The target is an MmcQ/YjbR family DNA-binding protein.

Target sequence: MTGDEIRKIAFKIASQLPKSELDYPFGEDIPVFKVLGKVFMLSFDLQGQKVINLKVQPEHGEMLRDVYPSIRVGYHMNKRHWISVYEAEQIDANFIQDLVETSYELVSKTLTKAQKQILAIHQHT

Starting nanobody, numbered sequentially along the chain: QVQLVESGGALVQPGGSLRLSCAASGFTIRDHKFRWYRQAPGKEREWVAGIRVSVGVTSYEDSVEGRFTISRDDARNTVYLQMNSLKPEDTAVYYCAAANRFYTIRIPAYWGQGTQVTVSS

Structure prediction before any mutation:
Amino acid sequence: MTGDEIRKIAFKIASQLPKSELDYPFGEDIPVFKVLGKVFMLSFDLQGQKVINLKVQPEHGEMLRDVYPSIRVGYHMNKRHWISVYEAEQIDANFIQDLVETSYELVSKTLTKAQKQILAIHQHT
Amino acid sequence: QVQLVESGGALVQPGGSLRLSCAASGFTIRDHKFRWYRQAPGKEREWVAGIRVSVGVTSYEDSVEGRFTISRDDARNTVYLQMNSLKPEDTAVYYCAAANRFYTIRIPAYWGQGTQVTVSS
């Protein structure tokens, strides 16, 4: 998939997640997706390529970077908890969906008990 | 020991229905995500459907959307694939795979041994 195709799919998936909100805290060139105020995805252009940053568990991020050359440490993010996804042939829509949803679940785990209850009610409705 | 056991594969006529089961042992499905894959003779294994059990989110490959439904039964620790309006091109060995909800199902994944589905007149 190209960087444009990856961004398009990632944005579609992210926008459909419960309580997902799109914001531009760093300017209109850097769309940021949040769940109840916490960032789970952002996207930017790097040298003409569209790139997405996603949260990961550190050990799993190492595994991903070992297997997928197009997956690297998070650009301008905590290198242990974030990855950057670049364009590549072995990246497909189903894989992007899995990565975005996993980032959302990881971030949602850090929410307060009250916020998690808001998500639980919304997910069941 | 982690184990996935598929069942329910059979010979059916075109337009028929079939329900596959993926019974899990050694872990609780609530903390995992599941995918069904299929492999026809001489072809590469392809993704069919997925579920994130923790949040109940499902997804489908385009050619099966509207015909197949993935679901779960927490009490039986089992994931299902309901297959309706079956076509000859659905003939394959069907595999289930699972991973922890915070890992990609591709790395690491647990795999079943597969169940044969044959759609033929």

All structures and effects on binding are computed predictions, untested by experiment.

## Trial 1: R106Y

The CDR3 mutation R106Y was predicted to loosen the binder's hold on the target greatly. The arginine had formed a salt bridge with target D92, in a loop, and rested against F95 on the adjoining helix. With tyrosine, the complex could not be modeled reliably, so the loss of the charge pair was only a possible cause. R106 stayed.

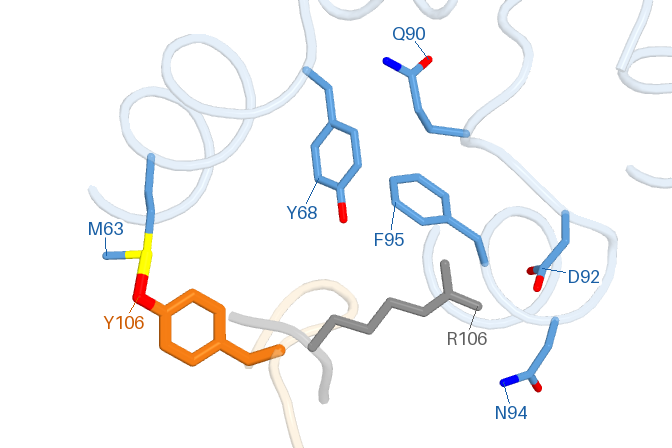
R106Y is shown near target Y68, D92 and F95, with the old side chain gray, the new one orange and target residues blue. These views use one predicted model apiece and draw its polar contacts as dashes; the discussion ignores those that don't recur across predictions.

## Trial 2: R106S

R106S appeared detrimental to predicted binding and was dropped. Serine gave up the salt bridge to target D92 and only grazed Y68 and F95. Binder R35 gained a salt bridge to target D98, but that apparently did not compensate for a side chain too short to cover this patch.

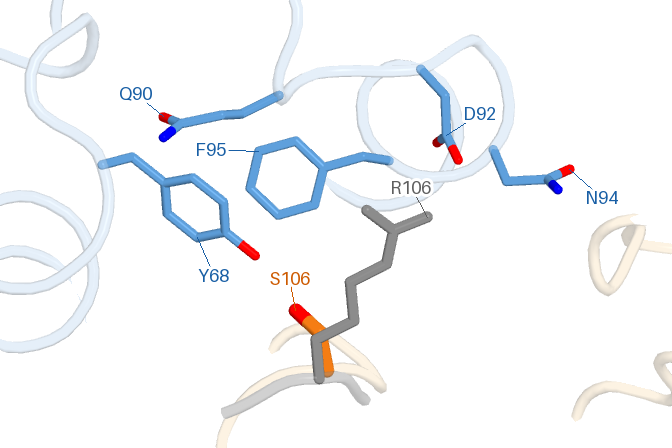
R106S is shown beside target Y68, D92 and F95.

## Trial 3: P108F

Within CDR3, P108F favored binding in the model. Proline had scarcely reached target H60, whereas phenylalanine lay against both H60 and M63, a turn apart on a helix. Histidine and methionine are both good partners for an aromatic ring, which may explain the gain, even though binder Y103 lost target M63 and binder I107 lost target Y68. This became the best design so far.

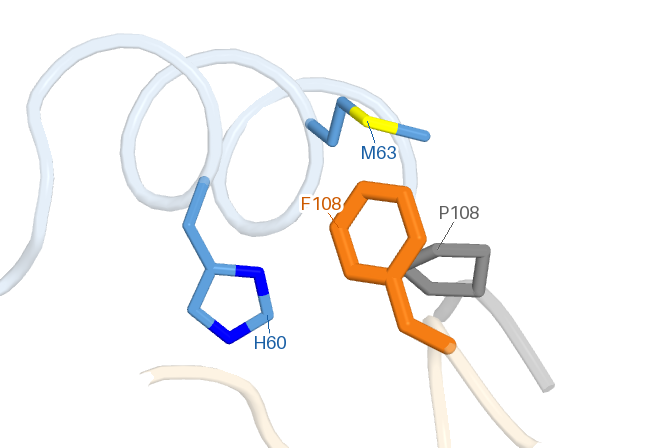
P108F is shown with target H60 and M63.

## Trial 4: V55Q

With V55Q in CDR2, the binder was predicted to bind more loosely than the best design so far. Glutamine kept valine's contact with target Q123 and added A120, but binder R52 lost its hydrogen bonds to target T102 and the backbone of D98. Extra contact near the target's C terminus may have been a poor exchange for those bonds. Valine was retained.

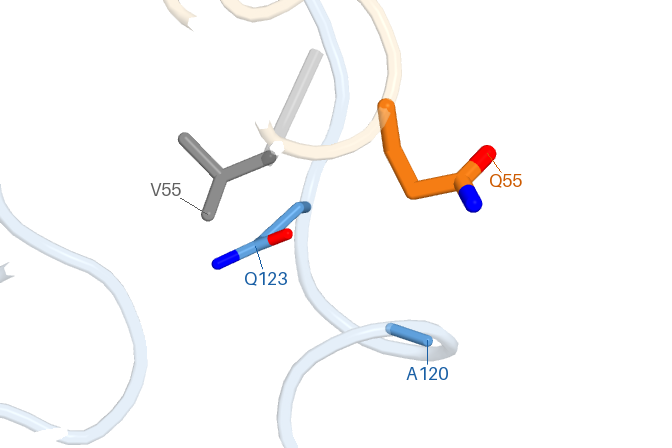
V55Q is shown near target A120 and Q123, with the old binder superimposed on the new pose.

## Trial 5: R106F

Predicted affinity was compromised by R106F, which was set aside. The ring settled against target N94, F95 and D98, but could not replace the salt bridge to D92. Nearby, binder T104 traded its packing with target F95 and D98 for L64. Either loss could have outweighed the ring's new contacts.

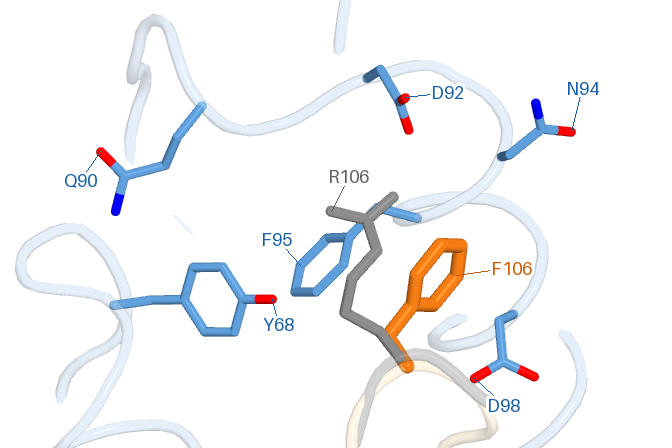
R106F is shown among target D92, N94, F95 and D98.

## Trial 6: Y103F

Y103F left the modeled hold neither tighter nor looser. Removing the hydroxyl from this CDR3 residue cost it the hydrogen bond and packing with target E59, while the ring remained against Q57 and H60. That suggested the bond to E59 added little, as is common when water can satisfy the same groups. The tyrosine stayed.

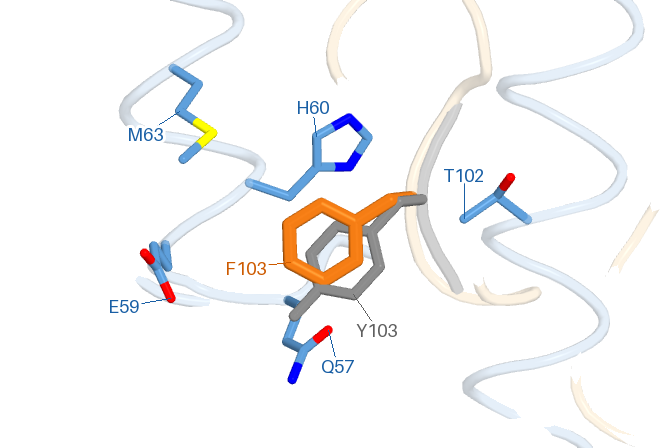
Y103F is shown with target Q57, E59 and H60.

## Trial 7: S59Q+I105W

S59Q+I105W appeared highly detrimental to predicted binding. In CDR2, glutamine kept serine's hydrogen bond to target Q97; in CDR3, tryptophan kept the backbone hydrogen bond to target D98. Each also added packing against its partner.

The losses lay elsewhere. Binder R35 no longer bonded to the backbone of target N94, and binder T104 lost its backbone bond to target H60 and its contact with F95. The larger side chains may have shifted the fit, but neither could be blamed alone, and neither was kept.

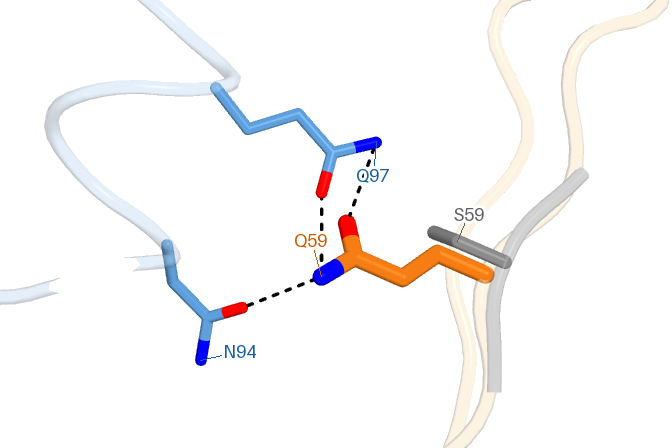
S59Q is shown next to target N94 and Q97.

## Trial 8: R52N

Within CDR2, R52N was predicted to favor binding. Arginine had formed salt bridges with target D98, E101 and E105 and hydrogen bonds to T102 and the D98 backbone. Asparagine simply hydrogen-bonded to E105, so the contacts at this position did not explain the gain.

Binder V55, however, moved from target Q123 onto P18 and Y104. Perhaps the smaller residue let CDR2 settle better against the helix. R52N joined P108F in the best design so far.

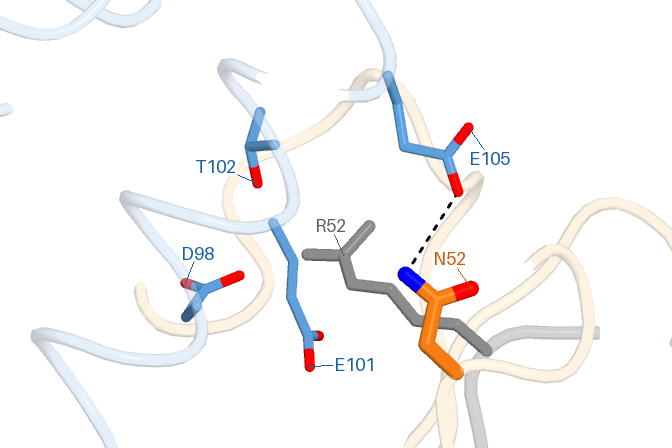
R52N is shown facing target D98, E101, T102 and E105.

## Trial 9: V55I+V57T

With V55I+V57T, the binder was expected to bind more tightly. Binder V55 had touched target P18 and Y104, and isoleucine now lay against E101 and Y104. Binder V57 had only skimmed the target, whereas threonine, similar in shape but carrying a hydroxyl, hydrogen-bonded to target E101. Either the packing or the new bond could have helped, since they were not tested separately. Both mutations were carried forward.

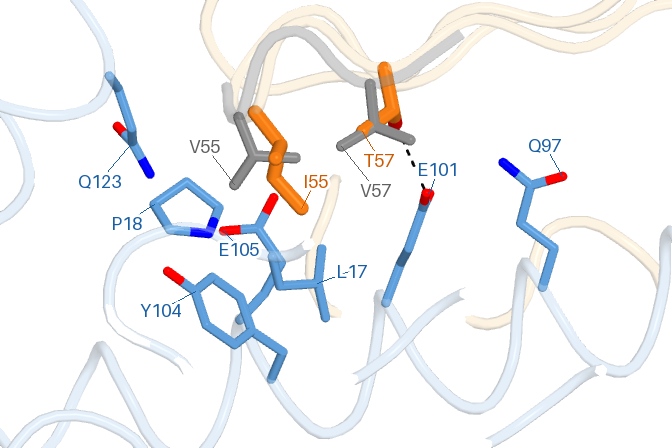
V55I+V57T is shown with target P18, E101 and Y104.

## Trial 10: I55F

Computed affinity fell with I55F. The ring left isoleucine's site on target E101 and Y104 and lay against Q123 instead, while binder T57 lost its hydrogen bond to target E101. Phenylalanine probably fitted that site poorly, and new salt bridges from binder R35 to target D98 and E101 did not make up the difference. Isoleucine stayed.

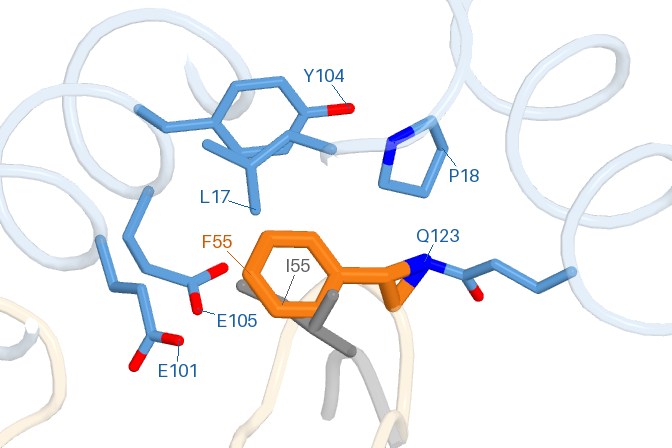
I55F is shown near target E101, Y104 and Q123.

## Trial 11: F108Q

F108Q made no clear difference to the predicted hold. Glutamine replaced the ring's packing against target H60 and M63 with a hydrogen bond to H60. Either the polar contact was a fair substitute, or this position contributed little in the best design so far, which kept F108.

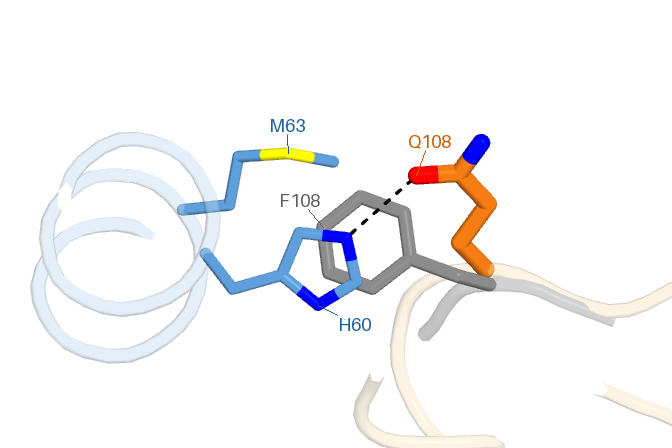
F108Q is shown beside target H60 and M63.

## Trial 12: F102M+T104K

F102M+T104K, both in CDR3, appeared severely detrimental to predicted binding. Binder F102 had covered target E105, L106 and K109, while binder T104 lay in light contact with target H60, L64, F95, D98, L99 and T102.

No trustworthy model of the new complex emerged. Losing the ring could have hurt, as could forcing a long, charged lysine into a partly hydrophobic space, but the two effects could not be separated. The pair was discarded.

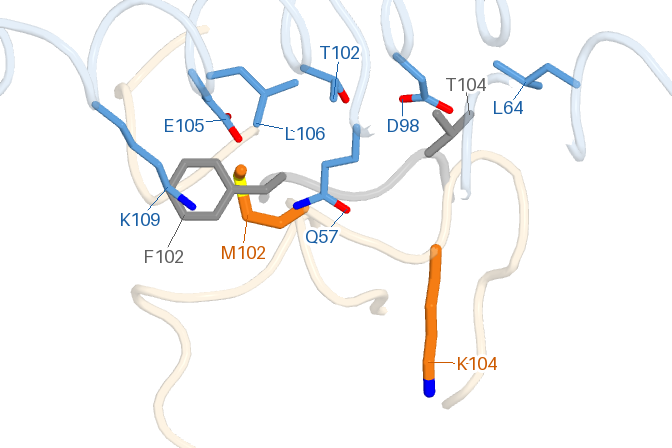
F102M+T104K is shown among target L64, D98, E105, L106 and K109.

## Trial 13: R106N

Within CDR3, R106N had a neutral influence on modeled binding. Asparagine kept the contact with target F95 but gave up arginine's packing against Y68 and its salt bridge to D92. The charge pair therefore looked dispensable in this design, which had changed in CDR2 since the earlier trials at this position. R106 remained.

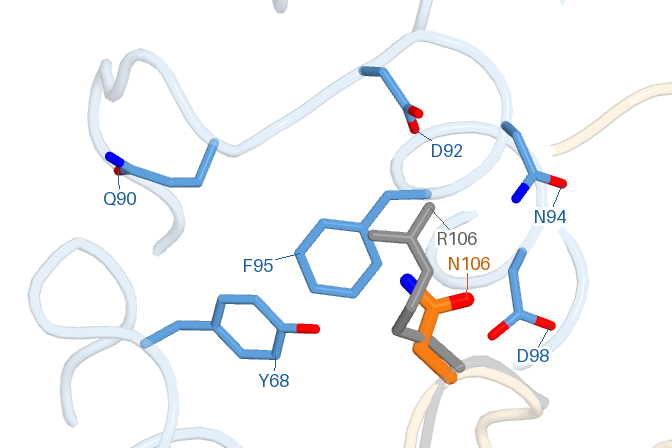
R106N is shown with target Y68, D92 and F95.

## Trial 14: R101E

With R101E in CDR3, the binder was predicted to bind more loosely. Arginine had formed a salt bridge with target E105, and glutamate put a negative charge beside that same carboxylate, although it found a partner in target K109. Binder F108 also lost contact with target H60 and M63. Exchanging attraction for repulsion was a plausible cause, and the mutation was dropped.

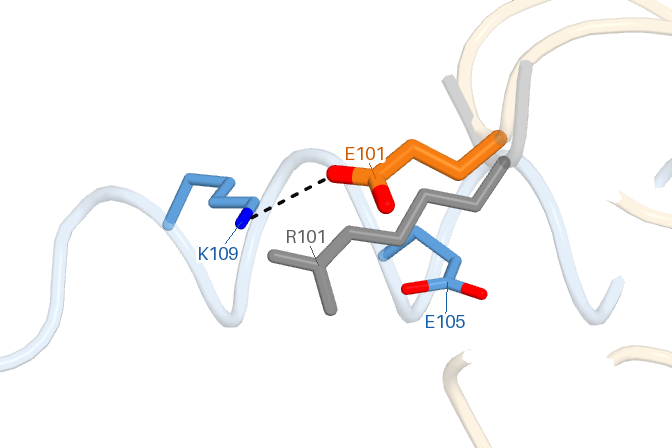
R101E is shown near target E105 and K109.

## Trial 15: S54R+I55Y

Predicted affinity was badly compromised by S54R+I55Y. Arginine replaced serine's hydrogen bond to target E105 with a salt bridge and also bonded to Q123. Tyrosine lost isoleucine's contact with target E101 but spread across L17, P18, Y104, E105 and Q123, hydrogen-bonding to E105.

These richer contacts did not explain the result. Accommodating two large neighbors in CDR2 may have carried a cost in strain or in stripping water from polar groups. Neither was kept.

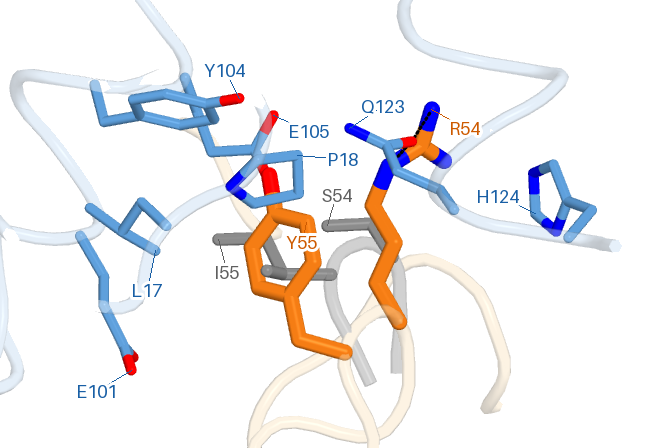
S54R+I55Y is shown among target L17, P18, Y104, E105 and Q123.

## Trial 16: R101N

R101N loosened the predicted hold. Asparagine still touched target E105 but could not form the salt bridge. Since a neutral replacement and an acidic one had both fallen short, repulsion alone could not account for this position, and the positive charge itself probably mattered. R101 stayed.

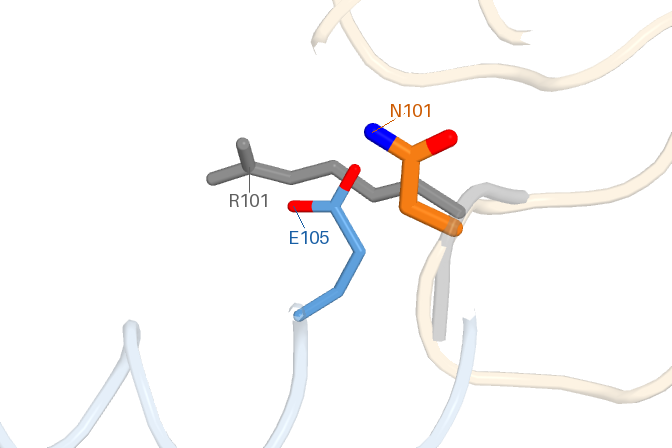
R101N is shown beside target E105.

## Trial 17: R106L

R106L appeared inconsequential for predicted binding and was not adopted. Leucine left target Y68 and D92, kept F95, and reached L64, D98 and L99. Binder T104 also gained contact with target L64 and a hydrogen bond to D98. This largely hydrophobic packing may have offset the missing salt bridge, though asparagine had managed without it.

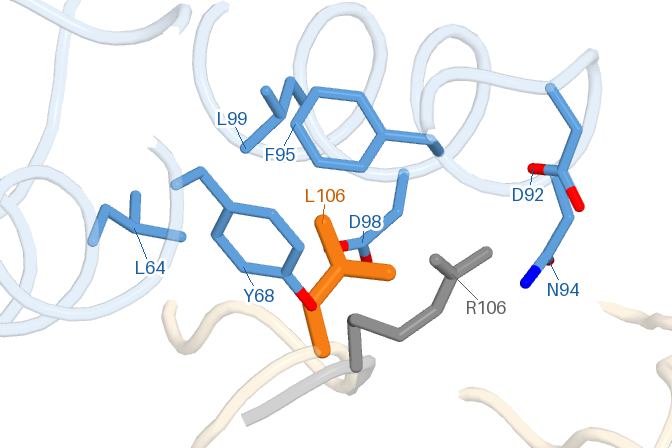
R106L is shown with target L64, D92, F95, D98 and L99.

## Trial 18: F108P

Restoring the starting residue in CDR3 with F108P had a neutral influence on computed binding. The packing against target H60 and M63 disappeared, and proline made no lasting contact of its own. Binder T104, however, gained packing with target H60 and L64 and a hydrogen bond to D98, which may have compensated. The ring's earlier advantage thus seemed to depend on the rest of the design. F108 was retained.

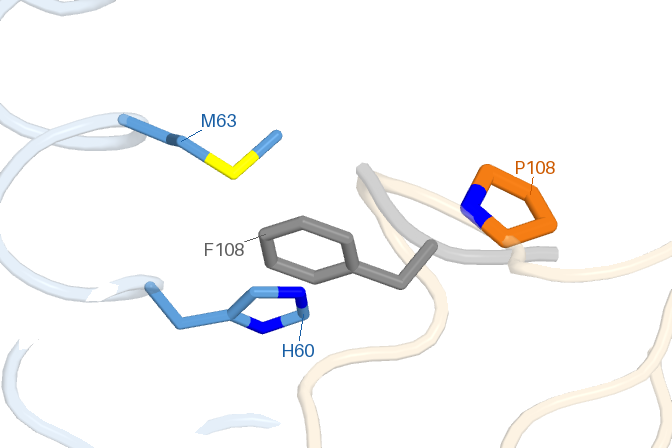
F108P is shown next to target H60 and M63.

## The final design

The best design overall carried R52N+V55I+V57T+P108F. It was predicted to bind far better than the starting nanobody, and its interface was modeled with confidence.

Final sequence: QVQLVESGGALVQPGGSLRLSCAASGFTIRDHKFRWYRQAPGKEREWVAGINVSIGTTSYEDSVEGRFTISRDDARNTVYLQMNSLKPEDTAVYYCAAANRFYTIRIFAYWGQGTQVTVSS

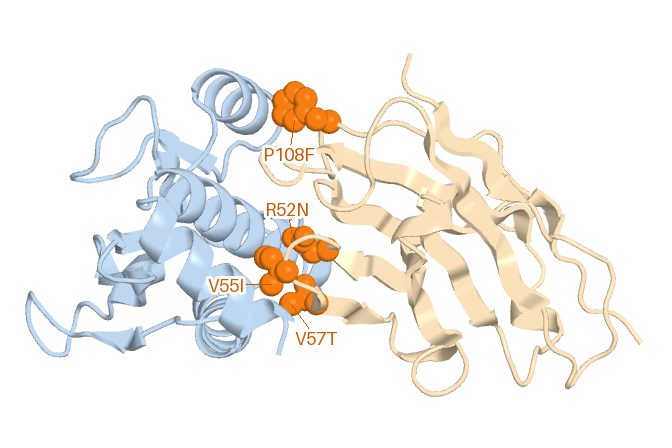
The final complex is shown with the target pale blue, the binder pale orange and the side chains of R52N+V55I+V57T+P108F as orange spheres.

## What this target wants from a binder

The predictions favored a binder that complemented the acidic helix face formed by target D98, E101 and E105. A positive side chain at binder position 101, paired with target E105, outperformed both replacements. Binder K33 paired with target D98, and binder R35 and W47 met target N94, though these positions were never varied.

In CDR2, the models preferred compact side chains: small hydrogen-bonding residues at 52, 54 and 57 facing target E101 and E105, and a branched aliphatic residue at 55 against target Y104. Some of that evidence came only from paired mutations. Asparagine outperformed arginine at 52, so an acidic surface did not reward every positive charge.

In CDR3, the favored design placed rings at 102, against target L106 and K109, and at 103, against target Q57 and H60, where the hydroxyl was optional. Binder position 108 ultimately accepted phenylalanine, glutamine or proline. At binder position 106, arginine, asparagine and leucine all reached target F95 and fared alike, whereas serine and the aromatics had fared worse in earlier designs.

The predictions argued against tyrosine at binder position 106, glutamine or phenylalanine at 55, and the pairs S54R+I55Y, S59Q+I105W and F102M+T104K. Larger side chains often touched more of the target while lowering predicted affinity, so a new contact was best judged together with what happened to its neighbors.